# Tuning a nanobody against molybdenum cofactor biosynthesis protein D

The target is molybdenum cofactor biosynthesis protein D from *Caldiarchaeum subterraneum*.

Target sequence: MAGGRLKILTKYYAVLRERVGKASEEFELPQGSTVIDFLEKLRQVYGGVLGDLFEGDGLRTGFALALNGESLDRKLWASTRLKDGDVVVVLPPIAGGYLKLGSLTPRWP

Starting nanobody: QLQLVESGGGLVQAGGSMRLSCAASRNDEPFYEGWHRQAPGKQRELVAKIQLLKTDYADSVKGRFTISRDNTKNTVYLQMNSLKVEDTAVYYCAAFYFDDQRFYWGQGTQVTVSS

Predicted starting complex, target first:
Amino acid sequence: MAGGRLKILTKYYAVLRERVGKASEEFELPQGSTVIDFLEKLRQVYGGVLGDLFEGDGLRTGFALALNGESLDRKLWASTRLKDGDVVVVLPPIAGGYLKLGSLTPRWP
Amino acid sequence: QLQLVESGGGLVQAGGSMRLSCAASRNDEPFYEGWHRQAPGKQRELVAKIQLLKTDYADSVKGRFTISRDNTKNTVYLQMNSLKVEDTAVYYCAAFYFDDQRFYWGQGTQVTVSS
């Protein structure tokens, strides 16, 4: 029968939400796709409004990527295969530069 | 100026249930949303959070409390079941928005669990 396709959920924040015009979206990708393949799909669909955020086969310095709620090191993007139902999110820079999702904690004023 | 409005606290008997709500006065989804609590004489502690669709819970509440979000109401909930006297505290909601790059806190709601 037909081979499966991956459904990948993404969410858009800040400048990405503004330019894309949506808060979230599902993409279909072939089985075996990696995080880099997701980024290429994003570039193909939204390169007109997000093109200045792409650099090489990835993203401009300062941008981060989360897979299923955990940050994913840039060195792993090309080798990380996606699964059906994965959540992949491009994150714009956060104050203080380097984004570590586990360190983002509320402070009592 | 964003407002987080908590509701649902009060007095409940041990073993009972209660649901807290935290409504935001804006339409976009926060990056982080969570519930914290402070019991008398203790430090404020994380109870439950949602960050990028991932939920996490304090060990002391796992299996009894559930955090959830209603996107149509921009409201986050804390369902508290099997309540214990030790759960007595002021409960605060918190949210982080990427556009603002800052955290916001509610004013707190008292939960009192009687034996």
């Amino acid at each position: 029968m037909a081979g499966g396709r991956l459904k990948i959920l993404t969410k858009y924040y800040a400048v990405l939400r503004e330019r894309v015009g949506k808060a979230s979206e599902e993409f279909e990708l072939p089985q075996g796709s990696t995080v880099i393949d997701f980024l290429e799909k994003l570039r193909q669909v939204y390169g007109g409004v997000l093109g200045d955020l792409f650099e090489g086969d990835g993203l401009r310095t300062g941008f981060a990527l989360a897979l299923n709620g955990e940050s994913l090191d840039r060195k792993l993007w090309a080798s990380t295969r996606l699964k059906d139902g994965d959540v992949v999110v491009v994150l714009p820079p956060i104050a203080g530069g380097y984004l570590k999702l586990g360190s983002l904690t509320p402070r009592w004023p | 100026q964003l407002q987080l409005v908590e509701s649902g606290g009060g007095l409940v008997q041990a073993g009972g249930s209660m649901r807290l709500s935290c409504a935001a006065s804006r339409n976009d989804e926060p990056f982080y949303e969570g519930w914290h609590r402070q019991a008398p004489g203790k430090q404020r502690e994380l109870v439950a959070k949602i960050q990028l669709l991932k939920t996490d819970y304090a060990d002391s509440v796992k299996g009894r409390f559930t955090i959830s979000r209603d996107n149509t109401k921009n409201t986050v909930y804390l369902q508290m079941n099997s309540l214990k006297v030790e759960d007595t505290a002021v409960y605060y909601c918190a949210a982080f928005y990427f556009d603002d790059q800052r955290f916001y806190w509610g004013q707190g709601t008292q939960v009192t669990v009687s034996s």

The structures and outcomes below are a model's predictions, plausible but untested by experiment.

## 1. Q51Y, A94G, D99T

Problem: The starting nanobody is our first template. Its Gln51 (CDR2) hydrogen-bonds to the backbone of target Leu101. In CDR3, Ala94 touches target Pro106, while Asp99 bonds to the target's Ala14 backbone and forms a salt bridge with Arg17. Is the Q51Y/A94G/D99T mutant predicted to bind worse?

Solution: Yes, it is, so the template stays. Tyr51 rests on target Leu101 and Gly102, but Gly94 and Thr99 make no lasting contact. Losing the aspartate's polar links may contribute.

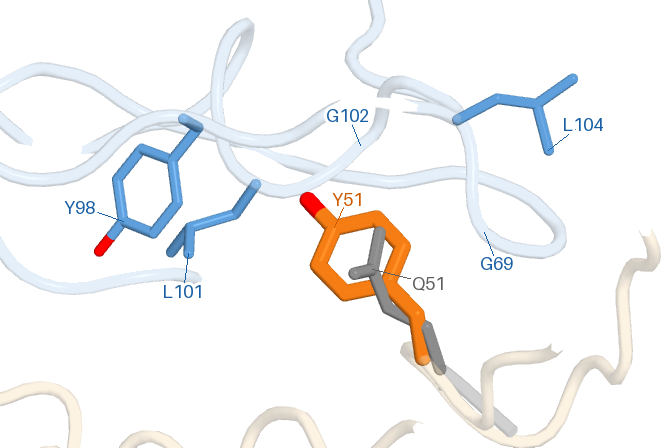
Q51Y near target Leu101 and Gly102, with the old side chain gray, the new one orange and target residues blue. The close-ups each come from a single predicted structure, whose polar contacts are dashed; some don't hold up in repeat predictions, and the text doesn't count them.

## 2. L52N, D99V

Problem: Binder Leu52 (CDR2) lies against target Tyr13, Gly69 and Val89, and Asp99 holds target Ala14 and Arg17. Assume L52N and D99V are introduced. Is binding predicted to drop?

Solution: Yes, it is predicted to drop. The model cannot place this mutant reliably, so its contacts are unknown. A polar amide on a greasy patch and a missing negative charge are both plausible costs.

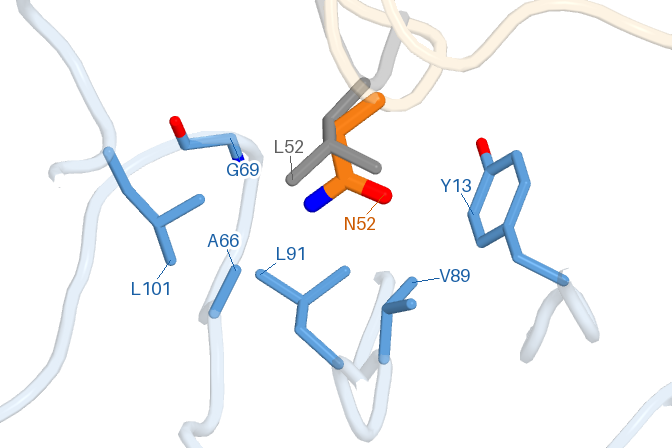
L52N beside target Tyr13, Gly69 and Val89.

## 3. F31L

Problem: Binder Phe31 (CDR1) sits among target Tyr13, Leu91, Leu101 and Leu104. Should we expect F31L to leave binding intact, or change it?

Solution: Expect a change for the better, and F31L joins the template. Leu31 keeps only target Tyr13 and Leu101, but binder Leu52 gains target Leu101, and binder Phe98 gains target Ala14 and Leu99. The smaller side chain may let its neighbors settle closer, outweighing the backbone hydrogen bonds that binder Gln101 loses.

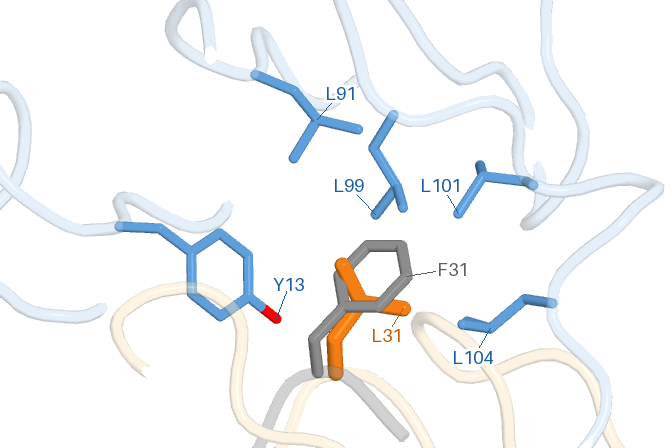
F31L among target Tyr13, Leu91, Leu101 and Leu104.

## 4. Q51I, L52I, F103W

Problem: Binder Gln51 now bonds to the backbone of target Gly69, and Leu52 touches target Tyr13, Gly69, Val89 and Leu101. Phe103 (CDR3) covers target Leu104, Thr105 and Pro106. How does Q51I/L52I/F103W stack up against the template?

Solution: Ahead of it on predicted binding, and all three mutations carry forward. Ile51 meets target Leu101, Ile52 narrows to target Val89, and Trp103 keeps the old ring's partners. Binder Tyr32 also gains target Leu104. The hydrophobic surfaces probably fit better, though no single mutation can take the credit.

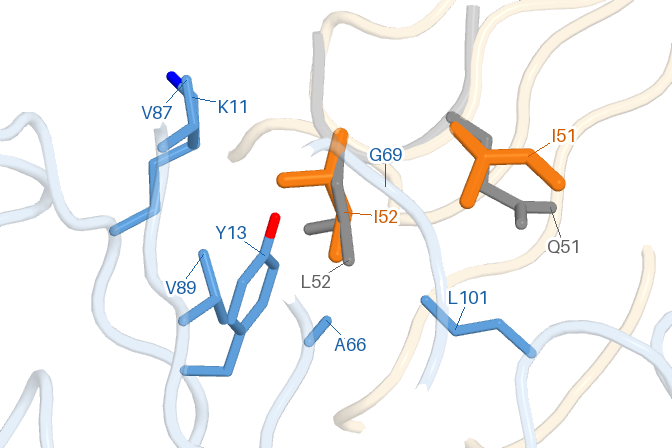
L52I and Q51I near target Gly69, Val89 and Leu101.

## 5. Y32R, F96Y, D99L

Problem: Binder Tyr32 (CDR1) and Phe96 (CDR3) share target Leu104, with Tyr32 also on target Pro106. Asp99 holds target Ala14 and Arg17. If the template acquires Y32R, F96Y and D99L, which way does binding move?

Solution: Steeply downward, the model predicts. No trustworthy structure emerges to explain it. Added polarity around a target leucine could hurt, as could removing the acid that pairs with target Arg17.

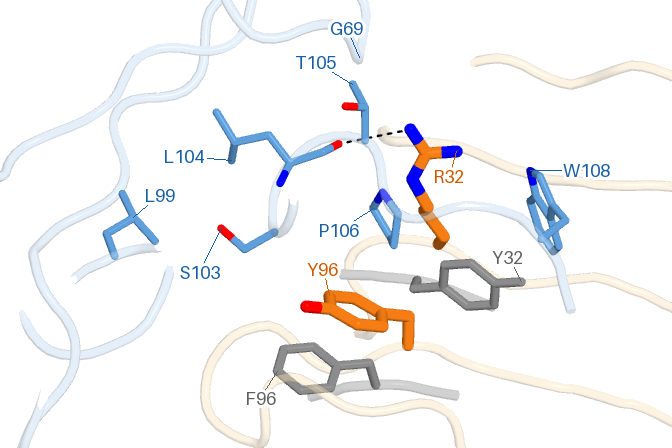
Y32R and F96Y near target Leu104 and Pro106.

## 6. F96L, F98W, D99E

Problem: In CDR3, Phe96 touches target Leu104, and Asp99 holds target Ala14 and Arg17. Phe98 spans target Tyr13, Ala14, Leu91, Pro92, Ile94 and Leu99. What do F96L, F98W and D99E mean for target engagement?

Solution: Much weaker predicted engagement. Leu96 keeps its partner. Trp98 leaves target Tyr13 and Ala14, reaching target Tyr98 and the Pro92 backbone. Glu99 keeps the salt bridge but loses the backbone hydrogen bond. The two larger side chains may unseat the loop.

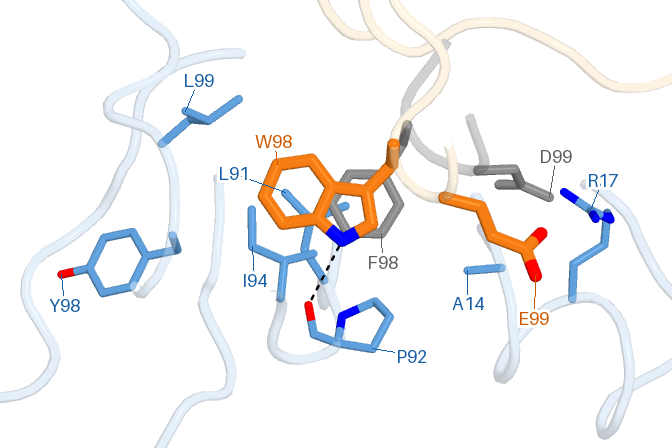
F98W and D99E near target Ala14, Arg17 and Pro92.

## 7. L31H, F98D

Problem: Binder Leu31 touches target Tyr13 and Leu101, while Phe98 covers the patch around target Leu91 and Pro92. Is the L31H/F98D mutant a worse binder than the template?

Solution: Yes, far worse in the prediction. Its placement is uncertain, but both mutations put polar groups where hydrophobic ones used to sit. Burying them, especially the aspartate, is probably expensive.

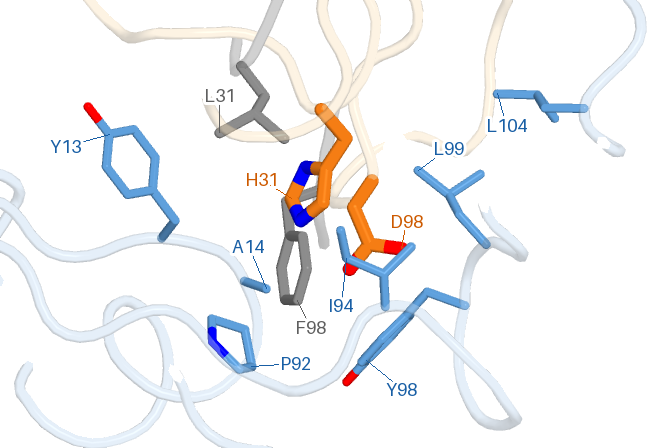
F98D and L31H near target Tyr13, Pro92 and Leu99.

## 8. L31W, A94V, F98I

Problem: Binder Leu31 and Phe98 share target Tyr13, and Ala94 only grazes target Trp108. Suppose L31W, A94V and F98I go in. Is binding predicted to fall?

Solution: Yes, it is predicted to fall. Trp31 spreads onto target Ala66, Gly69, Val89 and Leu91. Val94 meets target Pro106, and Ile98 retains only target Tyr13 and Leu91. Binder Ile51 and Ile52 lose their former partners, suggesting that the bulky indole crowds CDR2.

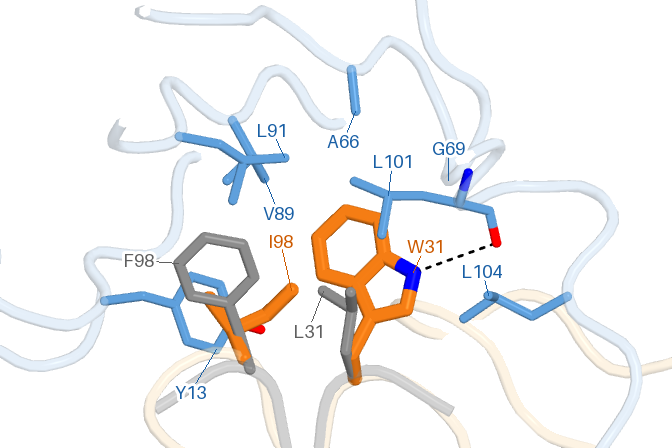
L31W and F98I near target Tyr13, Val89 and Leu91.

## 9. D99W

Problem: Binder Asp99 nestles against target Ala14, bonds to its backbone and pairs with target Arg17. Should we expect D99W to preserve binding, or change it?

Solution: Expect a large change for the worse. Trp99 finds no stable partner, binder Leu31 loses target Leu101, and binder Phe98 loses target Tyr13. In this template, the small acid seems to steady the loop in a way tryptophan cannot.

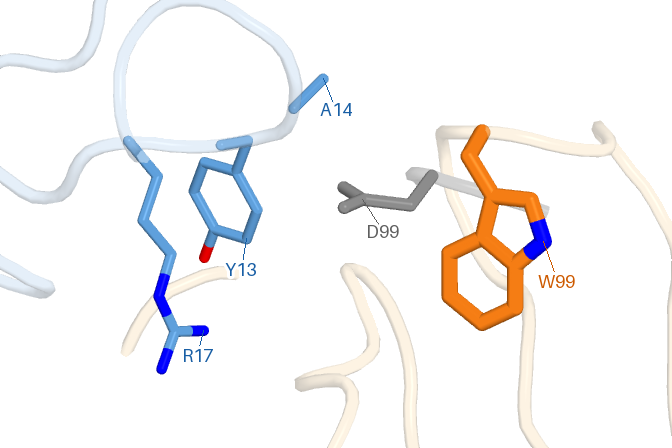
D99W beside target Tyr13, Ala14 and Arg17.

## 10. I51E, I52L, W103F

Problem: Binder Ile51 touches target Leu101, Ile52 touches target Val89, and Trp103 lies along target Leu104 to Pro106. How does I51E/I52L/W103F compare with the template?

Solution: Far behind on predicted binding. Leu52 and Phe103 are reversions and resume their earlier contacts. Glu51 bonds to the backbone of target Gly102 and touches target Leu104. An unpaired charge beside leucine is a likely cost, though the reversions may contribute.

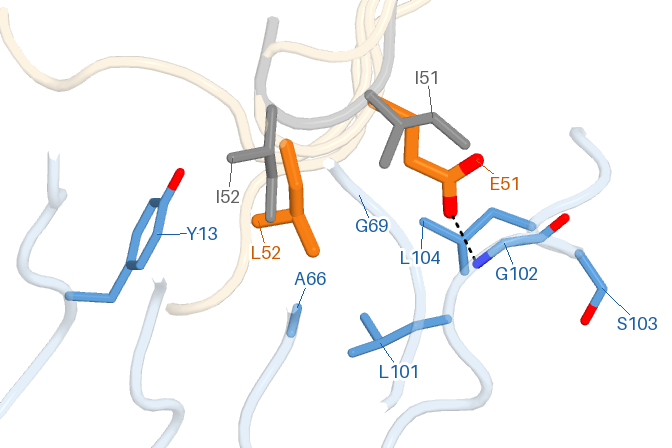
I52L and I51E near target Tyr13, Leu101 and Gly102.

## 11. L53V, F98L

Problem: Binder Leu53 (CDR2) leans on target Lys11 and Val87, and Phe98 covers the broad patch that includes target Tyr13 and Pro92. What follows for engagement from L53V and F98L?

Solution: Stronger predicted engagement, so both enter the template. Val53 touches target Asn68 and Val87, while Leu98 keeps only target Pro92. Binder Leu31 gains target Leu104 and Ile52 gains target Gly69, although Asp99 ends up near the like-charged target Glu18. Trimming may improve the overall seating, but the contacts alone do not explain the gain.

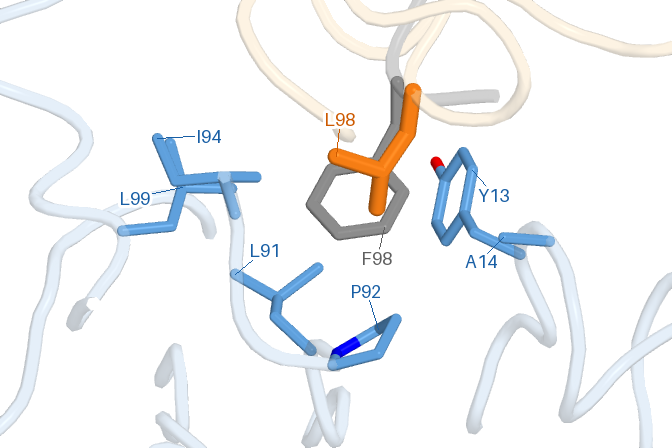
F98L near target Tyr13, Pro92 and Ile94.

## 12. D28Y, Q101M, W103S

Problem: Binder Asp28 (CDR1) brushes target Arg17. Gln101 (CDR3) touches target Ile94 and bonds to the target's Ala95 backbone, while Trp103 runs along target Leu104 to Arg107. What do D28Y, Q101M and W103S do to engagement?

Solution: The model predicts about no change, and the template stays. Tyr28 rests on target Arg17 and Met101 keeps target Ile94. Ser103 touches target Pro106 and bonds to the target's Arg107 backbone. These new interactions may offset the lost ring and glutamine bond.

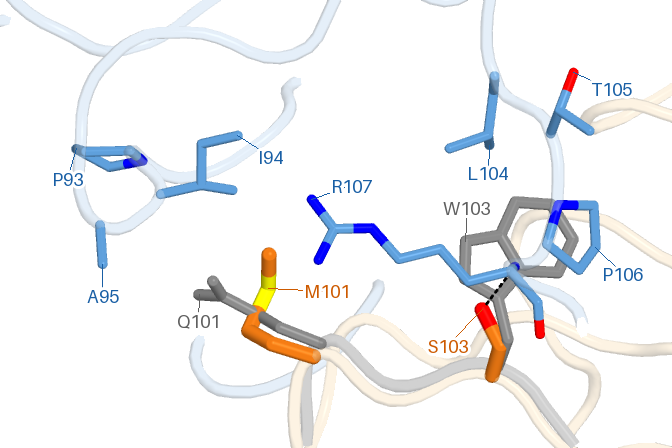
W103S and Q101M near target Ile94, Pro106 and Arg107.

## 13. T55I

Problem: Binder Thr55 (CDR2) has no regular partner on the target. Does the T55I mutant bind worse than the template?

Solution: No, it is predicted to be equivalent, and it is not kept. Ile55 also stays clear of the target, which probably explains the indifference. A new contact between binder Leu31 and target Leu99 brings no evident benefit.

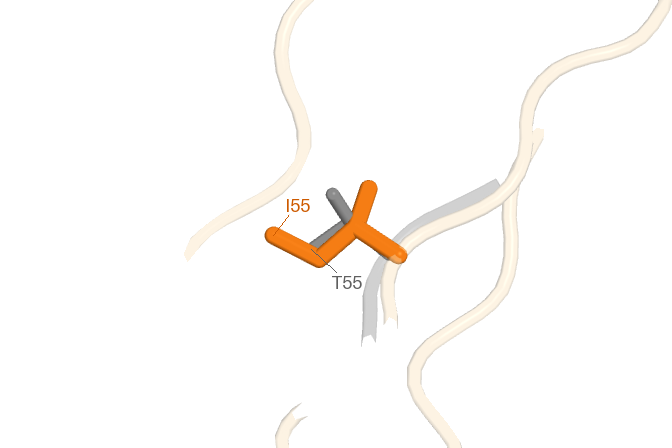
T55I, with no target residue close enough to draw.

## 14. P30Y, I52E

Problem: Binder Pro30 (CDR1) skims target Tyr13, and Ile52 sits on target Gly69 and Val89. Assume P30Y and I52E are introduced. Is binding predicted to drop?

Solution: Yes, a large drop is predicted. Tyr30 makes no lasting contact. Glu52 forms a salt bridge with target Lys11 and a hydrogen bond with target Tyr13. Those bonds may not repay the cost of stripping water from a carboxylate and abandoning target Val89. Removing proline could also loosen CDR1.

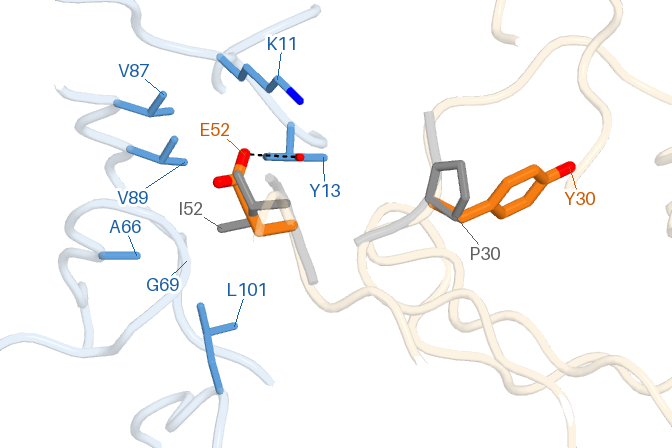
I52E and P30Y near target Lys11, Tyr13 and Val89.

## 15. F96I

Problem: Binder Phe96 presses against target Leu104. Should we expect F96I to leave binding intact, or alter it?

Solution: Expect it to worsen. Ile96 has no steady hold on the target, and binder Leu31 loses target Leu104 too. The shorter, branched side chain probably cannot reach as the ring does.

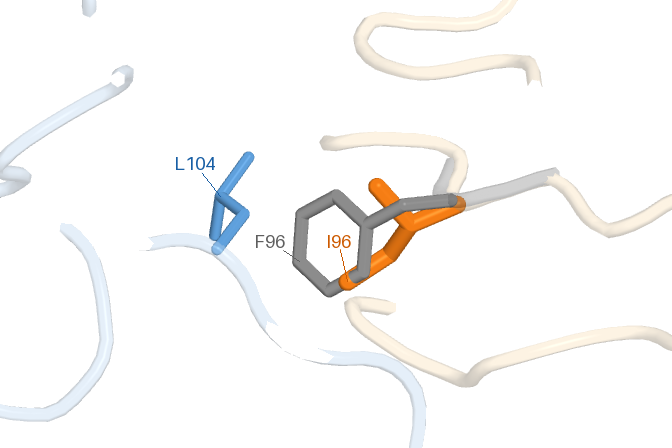
F96I beside target Leu104.

## 16. E33V

Problem: Binder Glu33 (CDR1) makes no consistent contact with the target. How does E33V stack up against the template?

Solution: Roughly level on predicted binding, so the template stands. Val33 is just as uninvolved, which may be why removing the charge matters little. Binder Arg69 moves near the like-charged target Lys11 without apparent penalty.

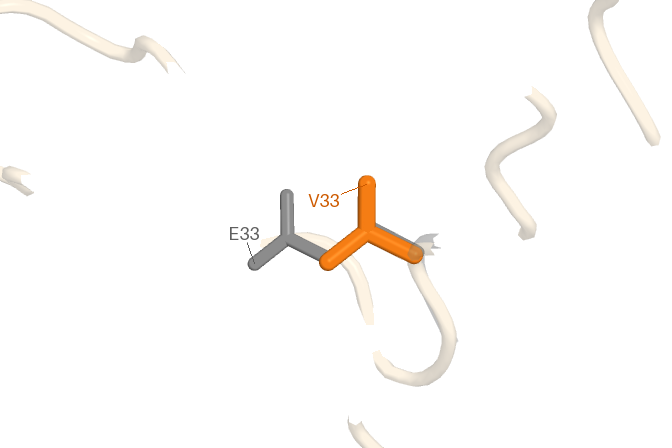
E33V, with no target residue near enough to show.

## 17. Y32I, D99Y, W103I

Problem: Binder Tyr32 touches target Leu104 and Pro106, and Trp103 covers target Leu104 to Arg107. Asp99 holds target Ala14 but sits near target Glu18. If the template acquires Y32I, D99Y and W103I, where does binding go?

Solution: Probably nowhere: the prediction stays flat and the template is unchanged. Ile32 adds target Trp108, Ile103 shifts to target Tyr98, Trp108 and Pro109, and Tyr99 hardly reaches target Ala14. Asp99 may be more dispensable now that it lacks its salt bridge and faces another acid, or the isoleucines may compensate.

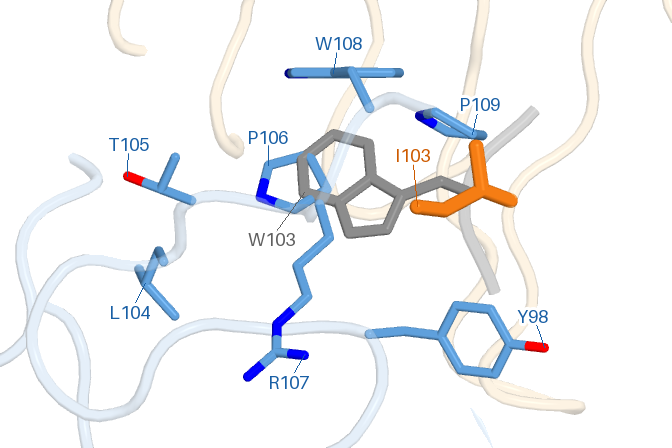
W103I near target Tyr98, Trp108 and Pro109.

## 18. I52F

Problem: Binder Ile52 rests on target Gly69 and Val89. What is the consequence of I52F for engagement?

Solution: Much weaker predicted engagement. Phe52 keeps both partners and adds target Tyr13, Ala66, Leu91 and Leu101, while binder Val53 loses target Asn68. The extra contacts do not explain the decline. The ring may simply be too large to sit comfortably here.

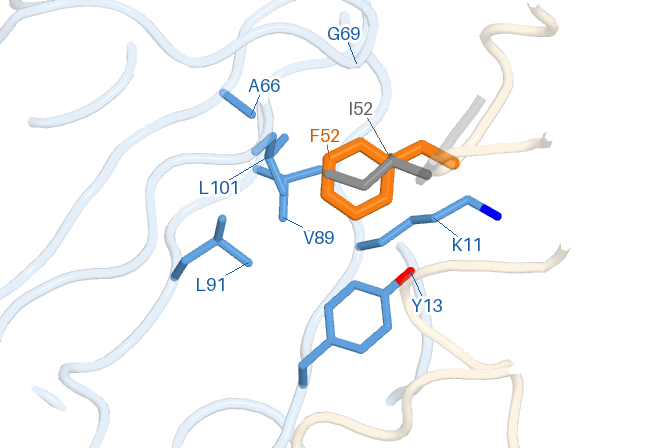
I52F among target Tyr13, Ala66, Val89 and Leu91.

## 19. L31Y, Y32L, I51F

Problem: Binder Leu31 touches target Tyr13, Leu101 and Leu104. Tyr32 meets target Leu104 and Pro106, and Ile51 meets target Leu101. Is L31Y/Y32L/I51F worse at binding than the template?

Solution: Yes, it is predicted to be far worse. Tyr31 bonds to the backbone of target Leu104, Leu32 shifts toward target Thr105 and Trp108, and Phe51 touches target Gly69, Leu104 and Thr105. Neither new ring holds target Leu101, and binder His36, Arg44 and Phe96 lose contacts. Added bulk plausibly pushes the interface out of register.

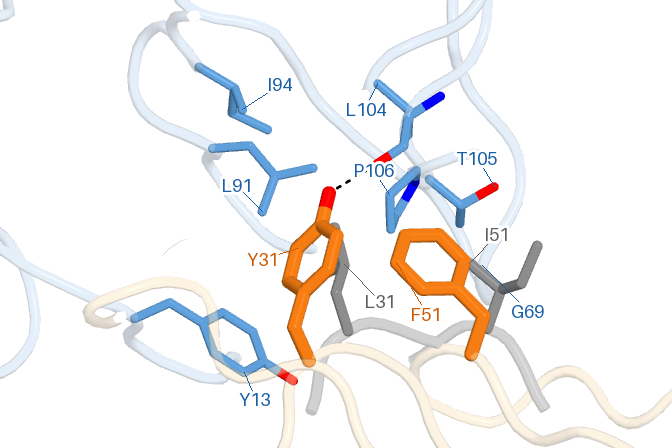
L31Y and I51F near target Tyr13, Gly69 and Leu104.

## What this target wants

The best design is mutant 11, carrying F31L, Q51I, L52I, L53V, F98L and F103W. It is predicted to bind far better than the start, and its interface is modeled with confidence.

Final sequence: QLQLVESGGGLVQAGGSMRLSCAASRNDEPLYEGWHRQAPGKQRELVAKIIIVKTDYADSVKGRFTISRDNTKNTVYLQMNSLKVEDTAVYYCAAFYLDDQRWYWGQGTQVTVSS

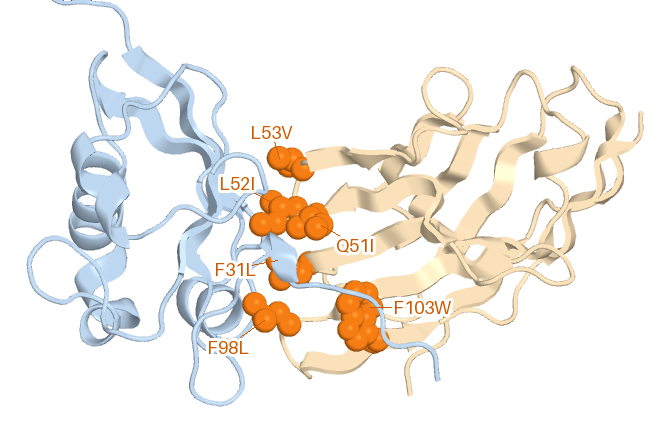
The final complex, with the target pale blue, the binder pale orange and side chains that differ from the start as orange spheres.

The predictions favor compact hydrophobic side chains across the center of the interface. Binder Leu31 and Ile51 share target Leu101, Ile52 and Val53 cover target Val89 and Val87, and Leu98 meets target Pro92. Single mutations support leucine over phenylalanine at position 31 and isoleucine over phenylalanine at 52. The other preferences come from combined mutations and are less certain.

Along the target's stretch from Leu104 to Pro109, the modeled interface is largely aromatic, using binder Tyr32, Phe96 and Trp103 together with framework His36, Arg44, Tyr92 and Trp105. Phe96 is favored over isoleucine, while position 103 accepts smaller residues in some combinations.

Among the polar contacts, binder Glu29 pairs with target Lys11 and binder Lys54 with target Glu70, though neither is tested by mutation. Binder Asp99 looks worth keeping wherever it can pair with target Arg17. Binder positions 33 and 55 are indifferent to the substitutions tried.

The predictions disfavor mutants with large rings at binder positions 31, 51 or 52, or acids at 51, 52 or 98. They favor a snug, modestly sized side chain at these sites, even when a bigger one touches more of the target.